The target is nucleoside 2-deoxyribosyltransferase from the Bacillus cereus group.

Target sequence: MAYENTGAKKIYLASPFFCEEEIERVAFMEKVLREQGFDVFSPREHQFDQYELFSKEWREVVYLNDMKHLMEADMVVAIYDGEGEGSDQGTIFEVGAGIVAGKFVIVFTEKHDGINLMLTDSCHAFLKGRQEALDYDWKNLPTNYWHGGVR

Starting minibinder sequence: QKFTKKEAEVYMGIALIIQAYKEAGEEGKEPAIKFLSFFGITEEQFEEAAKKLEESETLEEFMKFLKENNIAKSLVEYSEEAAKANEEALKNQ

Co-folded model of the target and the binder:
């Protein structure tokens, strides 16, 4: 029995996932987006265990695979938060890449009241907190400007 | 100074890529250059842009430099066309 992949819209989910906090947060977003019917590429689900973690070889393979999926995606959803008070620079790179590649970029944060000015003026929508992510109209994708502080 | 919305977005996206590279150290440089070179930004232009971002007191000063030196002009055009196509694809859900 063959079935058709009917072309659910593709999302590149940009997020760190190297500690329990980050994994739990990205898993939340994976669930939200998949329940909305999106085809989600989440880098943490695509391991390259044949390479030593953080080696040059690992970074090259991860970069190529991630950029392929980012360029193929219809939109980028980025989790701004990192471990503790930080944000992840790899995620910031992917936001920049998505912007220049003309992707619809949505930024989620649950830990920050202020975010980088370059993000607030270049991204299509901002979701602050899990309730906003749950309530967002993922079918119509309305613009939702950042209302918090700017850094 | 006047920038179209797409120009500002692309220039800010380039700034984000440069910022992320610098905070990742030398190991972040090659991915950033490789990505931007796919869109016609040479390594020399990338290095000039990175230096200018570091020297600039405002984002506007950085963006003016990019525009005046025609850095990323092709990328702005690409990004505008890609954004239109992507928006149409998303609306046809």
């Amino acid at each position: 029995m063959a079935y058709e992949n009917t072309g659910a819209k593709k999302i590149y989910l940009a997020s760190p996932f190297f500690c329990e906090e980050e994994i739990e947060r990205v898993a939340f977003m994976e669930k939200v987006l998949r329940e909305q019917g999106f085809d989600v590429f989440s880098p943490r689900e695509h391991q390259f265990d044949q390479y030593e973690l953080f080696s040059k070889e690992w970074r090259e393979v991860v970069y190529l695979n991630d950029m392929k999926h980012l360029m193929e995606a219809d939109m980028v959803v980025a989790i701004y938060d990192g471990e503790g008070e930080g944000s992840d620079q790899g995620t910031i790179f992917e936001v920049g890449a998505g912007i220049v590649a003309g992707k619809f970029v949505i930024v989620f944060t649950e830990k920050h009241d202020g975010i980088n000015l370059m993000l607030t003026d270049s991204c299509h929508a901002f979701l602050k907190g899990r309730q906003e992510a749950l309530d967002y109209d993922w079918k119509n994708l309305p613009t939702n400007y950042w209302h918090g502080g700017v850094r | 100074q006047k920038f179209t919305k797409k120009e500002a977005e692309v220039y800010m996206g380039i700034a984000l890529i440069i910022q992320a590279y610098k905070e990742a150290g030398e190991e972040g440089k090659e991915p950033a250059i490789k990505f931007l070179s796919f869109f016609g930004i040479t390594e020399e232009q990338f290095e000039e842009a990175a230096k200018k971002l570091e020297e600039s007191e405002t984002l506007e000063e950085f963006m003016k430099f990019l525009k005046e030196n025609n850095i990323a002009k092709s990328l702005v055009e690409y990004s505008e066309e890609a954004a239109k196509a992507n928006e149409e694809a998303l609306k046809n859900q």

All structures and outcomes here are computed: a prediction, not an assay, decides each comparison.

The first design puts lysine in place of the binder's Ser79, and predicted binding is greatly diminished. Ser79, in helix 5, hydrogen-bonds to the backbone of the target's Val100; with lysine, the complex cannot be placed reliably. A short hydroxyl side chain may suit this close approach better than a long, charged one. The starting binder remains the incumbent, the best design so far.

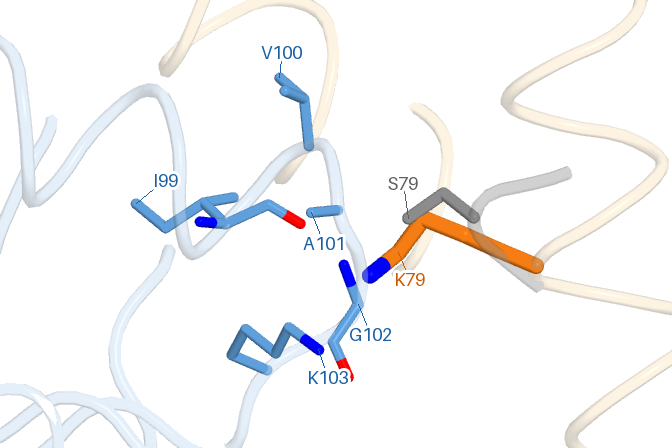
Lysine (new, orange) in place of Ser79 (old, gray), laid onto the earlier pose near the target's Val100 and Ala101 (blue). Throughout, dashed lines are the polar contacts of just the one model drawn; some don't hold up in repeat predictions, and the text doesn't count them.

Lysine in place of Met12, in helix 1, is predicted to reduce affinity. Methionine rests against the target's Asp121 and Ser122, whereas lysine forms a salt bridge with Asp121. The charge pair apparently cannot repay the lost packing and the cost of stripping water from lysine. Met12 stays.

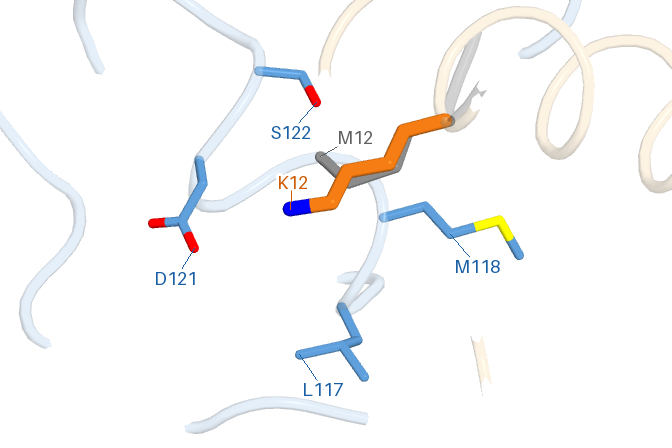
Lysine in place of Met12, near the target's Asp121 and Ser122.

With tryptophan in place of Glu27, in helix 2, expected affinity is about level with the incumbent's. Glutamate's salt bridge to the target's Arg59 disappears, and tryptophan finds no lasting partner, so the bridge seems to contribute little. The replacement is not kept.

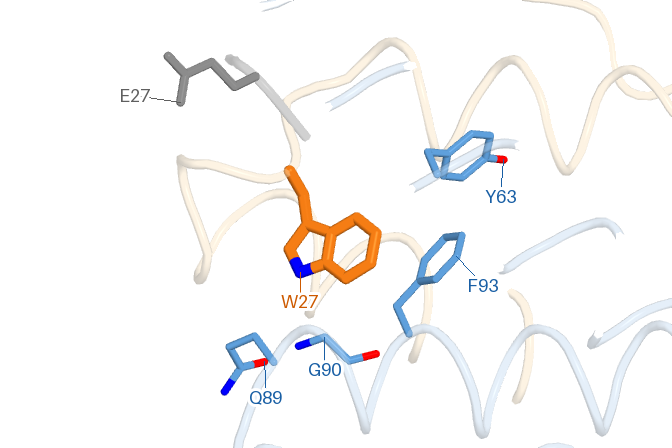
Tryptophan in place of Glu27, with the old binder laid onto the new pose, near the target's Tyr63, Gln89 and Phe93.

Phenylalanine in place of Leu90, in helix 5, loosens the binder's modelled grip. The ring keeps leucine's contacts with the target's Lys9, Asp74, Phe104 and Leu141 and adds Met75, but the binder's Met12 loses touch with Ser122. The extra bulk may disturb how the binder sits, and leucine is retained.

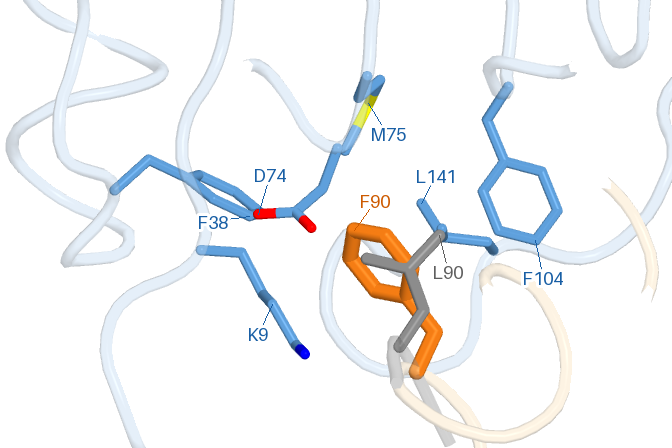
Phenylalanine in place of Leu90, among the target's Lys9, Asp74, Met75, Phe104 and Leu141.

With histidine in place of Glu30, in helix 2, computed binding moves downward. Neither residue touches the target consistently. The binder's Lys34 gains a salt bridge to the target's Glu60, while Glu27 loses its bridge to Arg59. Since that bridge earlier seemed dispensable, the contacts do not explain the decline. Glu30 stays.

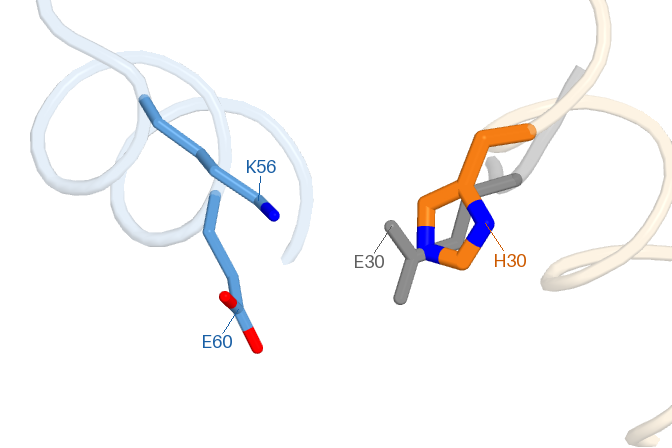
Histidine in place of Glu30, near the target's Lys56 and Glu60.

The next design has serine in place of Ala20, in helix 1, and predicted binding is essentially preserved. Both residues lie against the target's Ile92 and Phe93, suggesting that this nonpolar patch tolerates a small hydroxyl group. Elsewhere, the binder's Ala89 loses its backbone hydrogen bond to the target's Lys9. The incumbent stands.

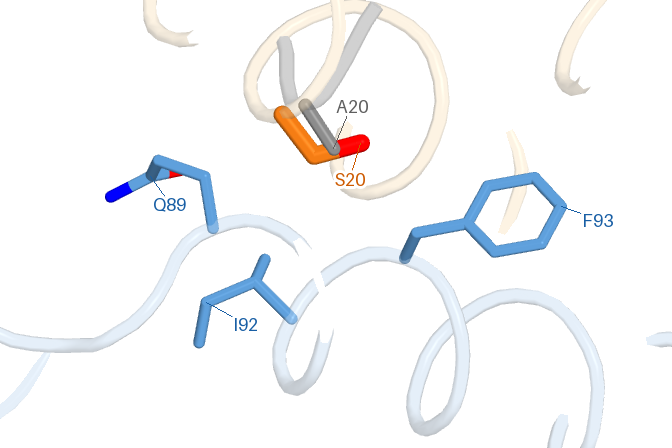
Serine in place of Ala20, near the target's Gln89, Ile92 and Phe93.

Threonine in place of Glu9, together with serine in place of Ala89, is predicted to reduce affinity sharply. In the incumbent, Glu9 of helix 1 only grazes the target's Ile99 and Ser122, and Ala89 of helix 5 bonds to Lys9 through its backbone. The variant has no dependable docked arrangement. Both new residues favor helices less than the old ones, but neither can be blamed individually. Both are dropped.

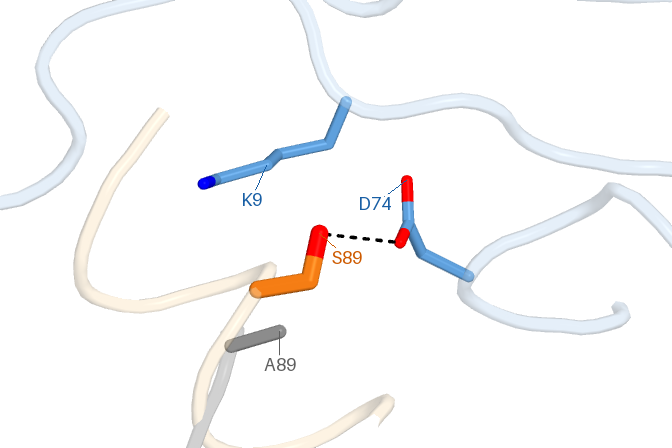
Serine in place of Ala89, near the target's Lys9 and Asp74.

With threonine in place of Ala15, in helix 1, the binder is expected to lose affinity. Both residues contact the target's Met118, so no change of partner explains the loss. Threonine's branched side chain may crowd the methionine or strain the helix. Alanine is kept.

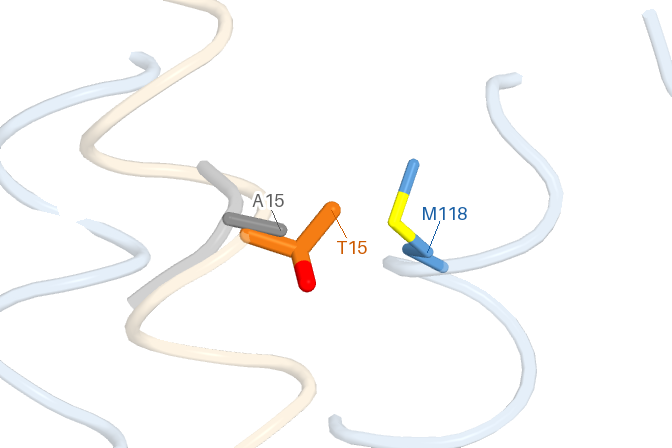
Threonine in place of Ala15, beside the target's Met118.

Tyrosine in place of Lys34, in helix 2, greatly loosens the predicted grip. Lysine lies against the target's Tyr63, and tyrosine reaches Leu64 as well. However, the binder loses Phe35's backbone hydrogen bond to Tyr63, Glu27's bridge to Arg59 and Met12's packing with Asp121. A rigid ring may unsettle the helix where a flexible chain can adapt. Lys34 stays.

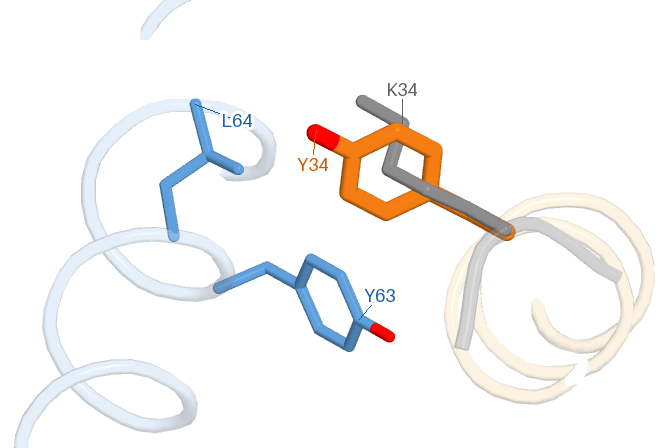
Tyrosine in place of Lys34, beside the target's Tyr63 and Leu64.

With leucine in place of Met12, computed binding moves upward. Leucine keeps the contacts with the target's Asp121 and Ser122 and adds Met118. The binder's Glu9 gains a hydrogen bond to His124, although Leu90 loses contact with Phe104. Taken with the lysine result, this suggests that position 12 prefers compact nonpolar packing to charge pairing. This design becomes the incumbent.

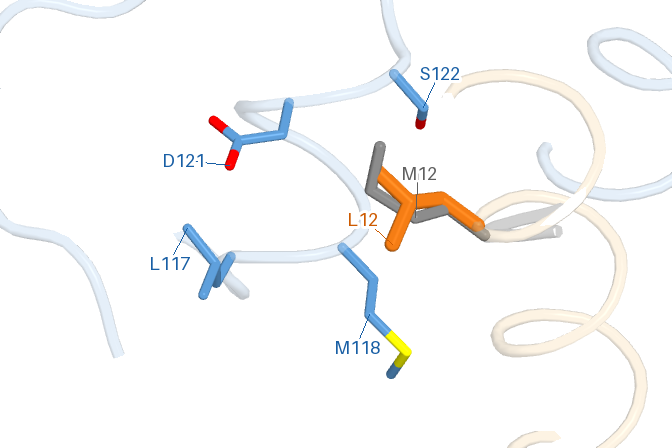
Leucine in place of Met12, near the target's Met118, Asp121 and Ser122.

The next design combines glycine in place of Ala15 with asparagine in place of Glu87, and predicted binding is enhanced. Glycine only brushes the target's Met118, and position 87, in helix 5, has no regular partner before or after. The binder also loses Leu12's contact with Met118, Phe39's with Met71 and Phe35's backbone bond to Tyr63, so the contacts do not explain the gain. Less bulk at position 15 would fit the threonine result, but neither replacement is tested alone. Both pass into the new incumbent.

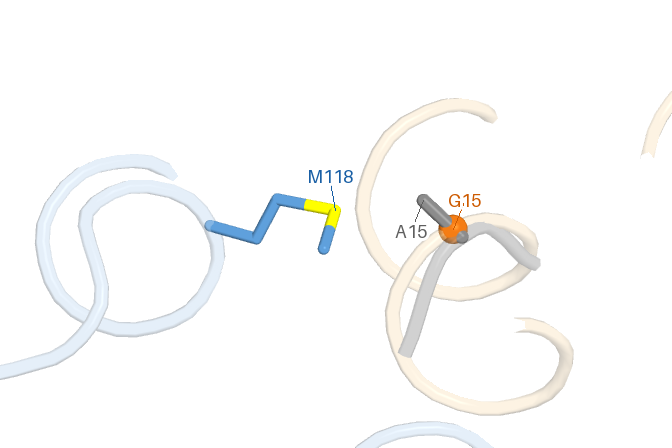
Glycine in place of Ala15, beside the target's Met118.

Arginine in place of Glu9, with threonine in place of Glu88, is an affinity-reducing change in the prediction. Arginine trades glutamate's hydrogen bond to the target's His124 for one to the backbone of Ser122, and packs against both residues. Position 88 remains without a steady partner. The binder's Phe39 gains contact with Val100 and Ala101, but Asn86 loses its hold on Asp74. The lost polar contacts may outweigh the additions, though either replacement could be responsible. Neither is kept.

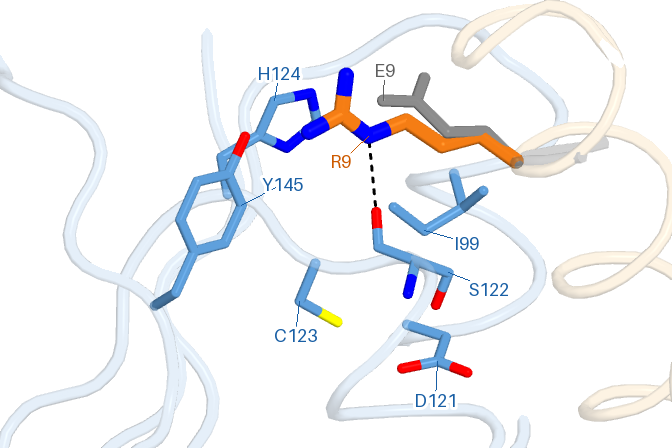
Arginine in place of Glu9, near the target's Ser122 and His124.

With lysine in place of Leu12 and phenylalanine in place of Leu59, expected affinity falls far below the incumbent's. Leu12 had packed against the target's Asp121 and Ser122, and Leu59, in helix 4, against Leu117 and Met118. No trustworthy arrangement of the complex remains. Lysine was already unfavorable at position 12, and the larger ring may add crowding, but its share is unknown. Both leucines stay.

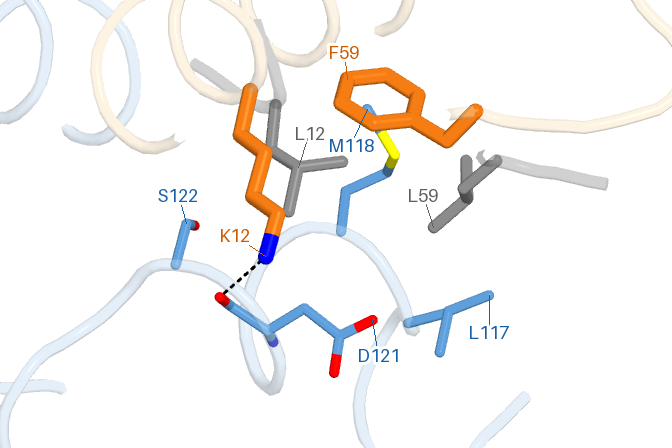
Lysine in place of Leu12 and phenylalanine in place of Leu59, near the target's Leu117, Met118, Asp121 and Ser122.

With glutamate in place of Leu53 and tryptophan in place of Ala89, the modelled grip neither tightens nor loosens appreciably. Both original residues make only glancing contact. Glu53, in helix 3, now packs against the target's Met118, while Trp89 meets Gly7, Lys9 and Asp74 and hydrogen-bonds to the last. The binder's Lys5 also gains a bond to Tyr145. These additions may be too peripheral to matter, or the replacements may offset each other. The incumbent is unchanged.

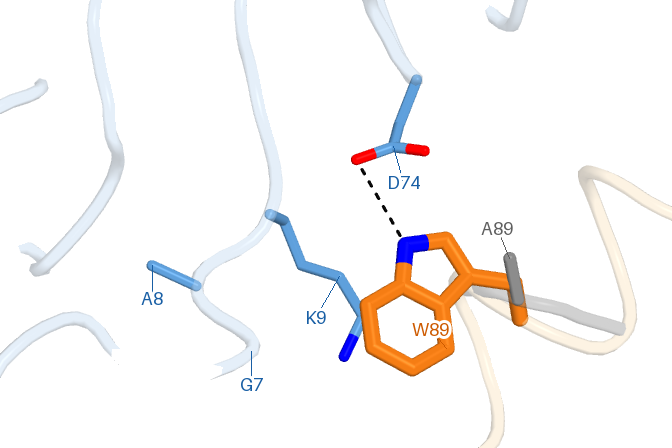
Tryptophan in place of Ala89, near the target's Gly7, Lys9 and Asp74.

With isoleucine in place of both Glu9 and Ala24, computed binding moves steeply downward. Ile9 cannot form glutamate's hydrogen bond to the target's His124, while Ile24, also in helix 1, makes a new contact with Gln89. The binder shifts, gaining a few contacts but losing Ser79's bond to Val100 and Phe35's packing with Phe93. Displacement of these anchors plausibly explains the drop, though its cause cannot be assigned to one replacement. Both are discarded.

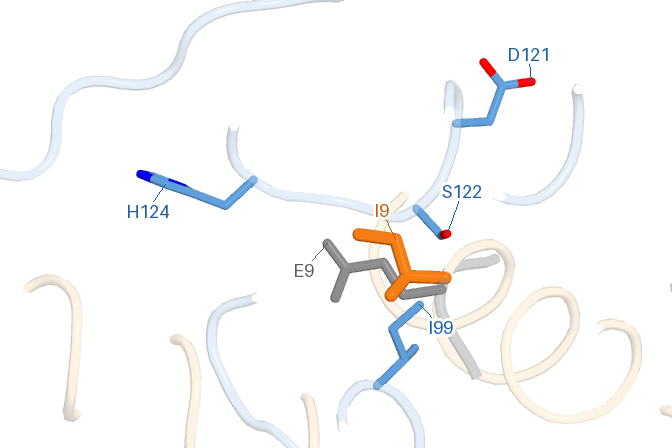
Isoleucine in place of Glu9, near the target's Ile99, Asp121, Ser122 and His124.

The best design overall therefore carries leucine in place of Met12, glycine in place of Ala15 and asparagine in place of Glu87. It is predicted to bind far better than the start, with a confidently modelled interface.

Final sequence: QKFTKKEAEVYLGIGLIIQAYKEAGEEGKEPAIKFLSFFGITEEQFEEAAKKLEESETLEEFMKFLKENNIAKSLVEYSEEAAKANNEALKNQ

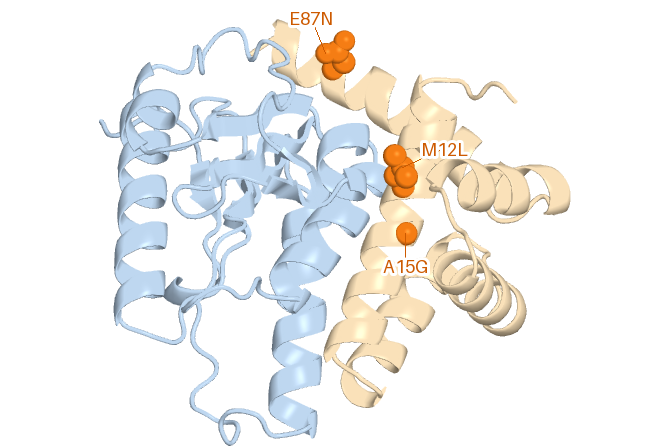
The final complex, with the target pale blue, the binder pale orange and the changed side chains as orange spheres.

For this target, the predictions favor a largely nonpolar center bordered by hydrogen bonds. The binder's Leu16, Ile17, Ala20, Phe35, Leu59 and Leu75 cover the target's helical surface around Ile92, Phe93, Val100 and Met118, although most of them are not varied alone. Binder position 12 does best with leucine, position 15 appears to need a very small residue, and position 20 accepts alanine or serine. Flexible Lys34 suits the target's Tyr63, and Leu90 suits the patch beside Leu141.

Around this center, the predictions favor keeping the binder's Ser79 against the backbone of Val100 and, more tentatively, Asn86 against Asp74 and Glu9 against His124; every design replacing Glu9 fares worse, but each carries a second change. They disfavor lysine at binder positions 12 and 79, threonine at 15, histidine at 30, tyrosine at 34 and phenylalanine at 90, even where the replacement adds a contact.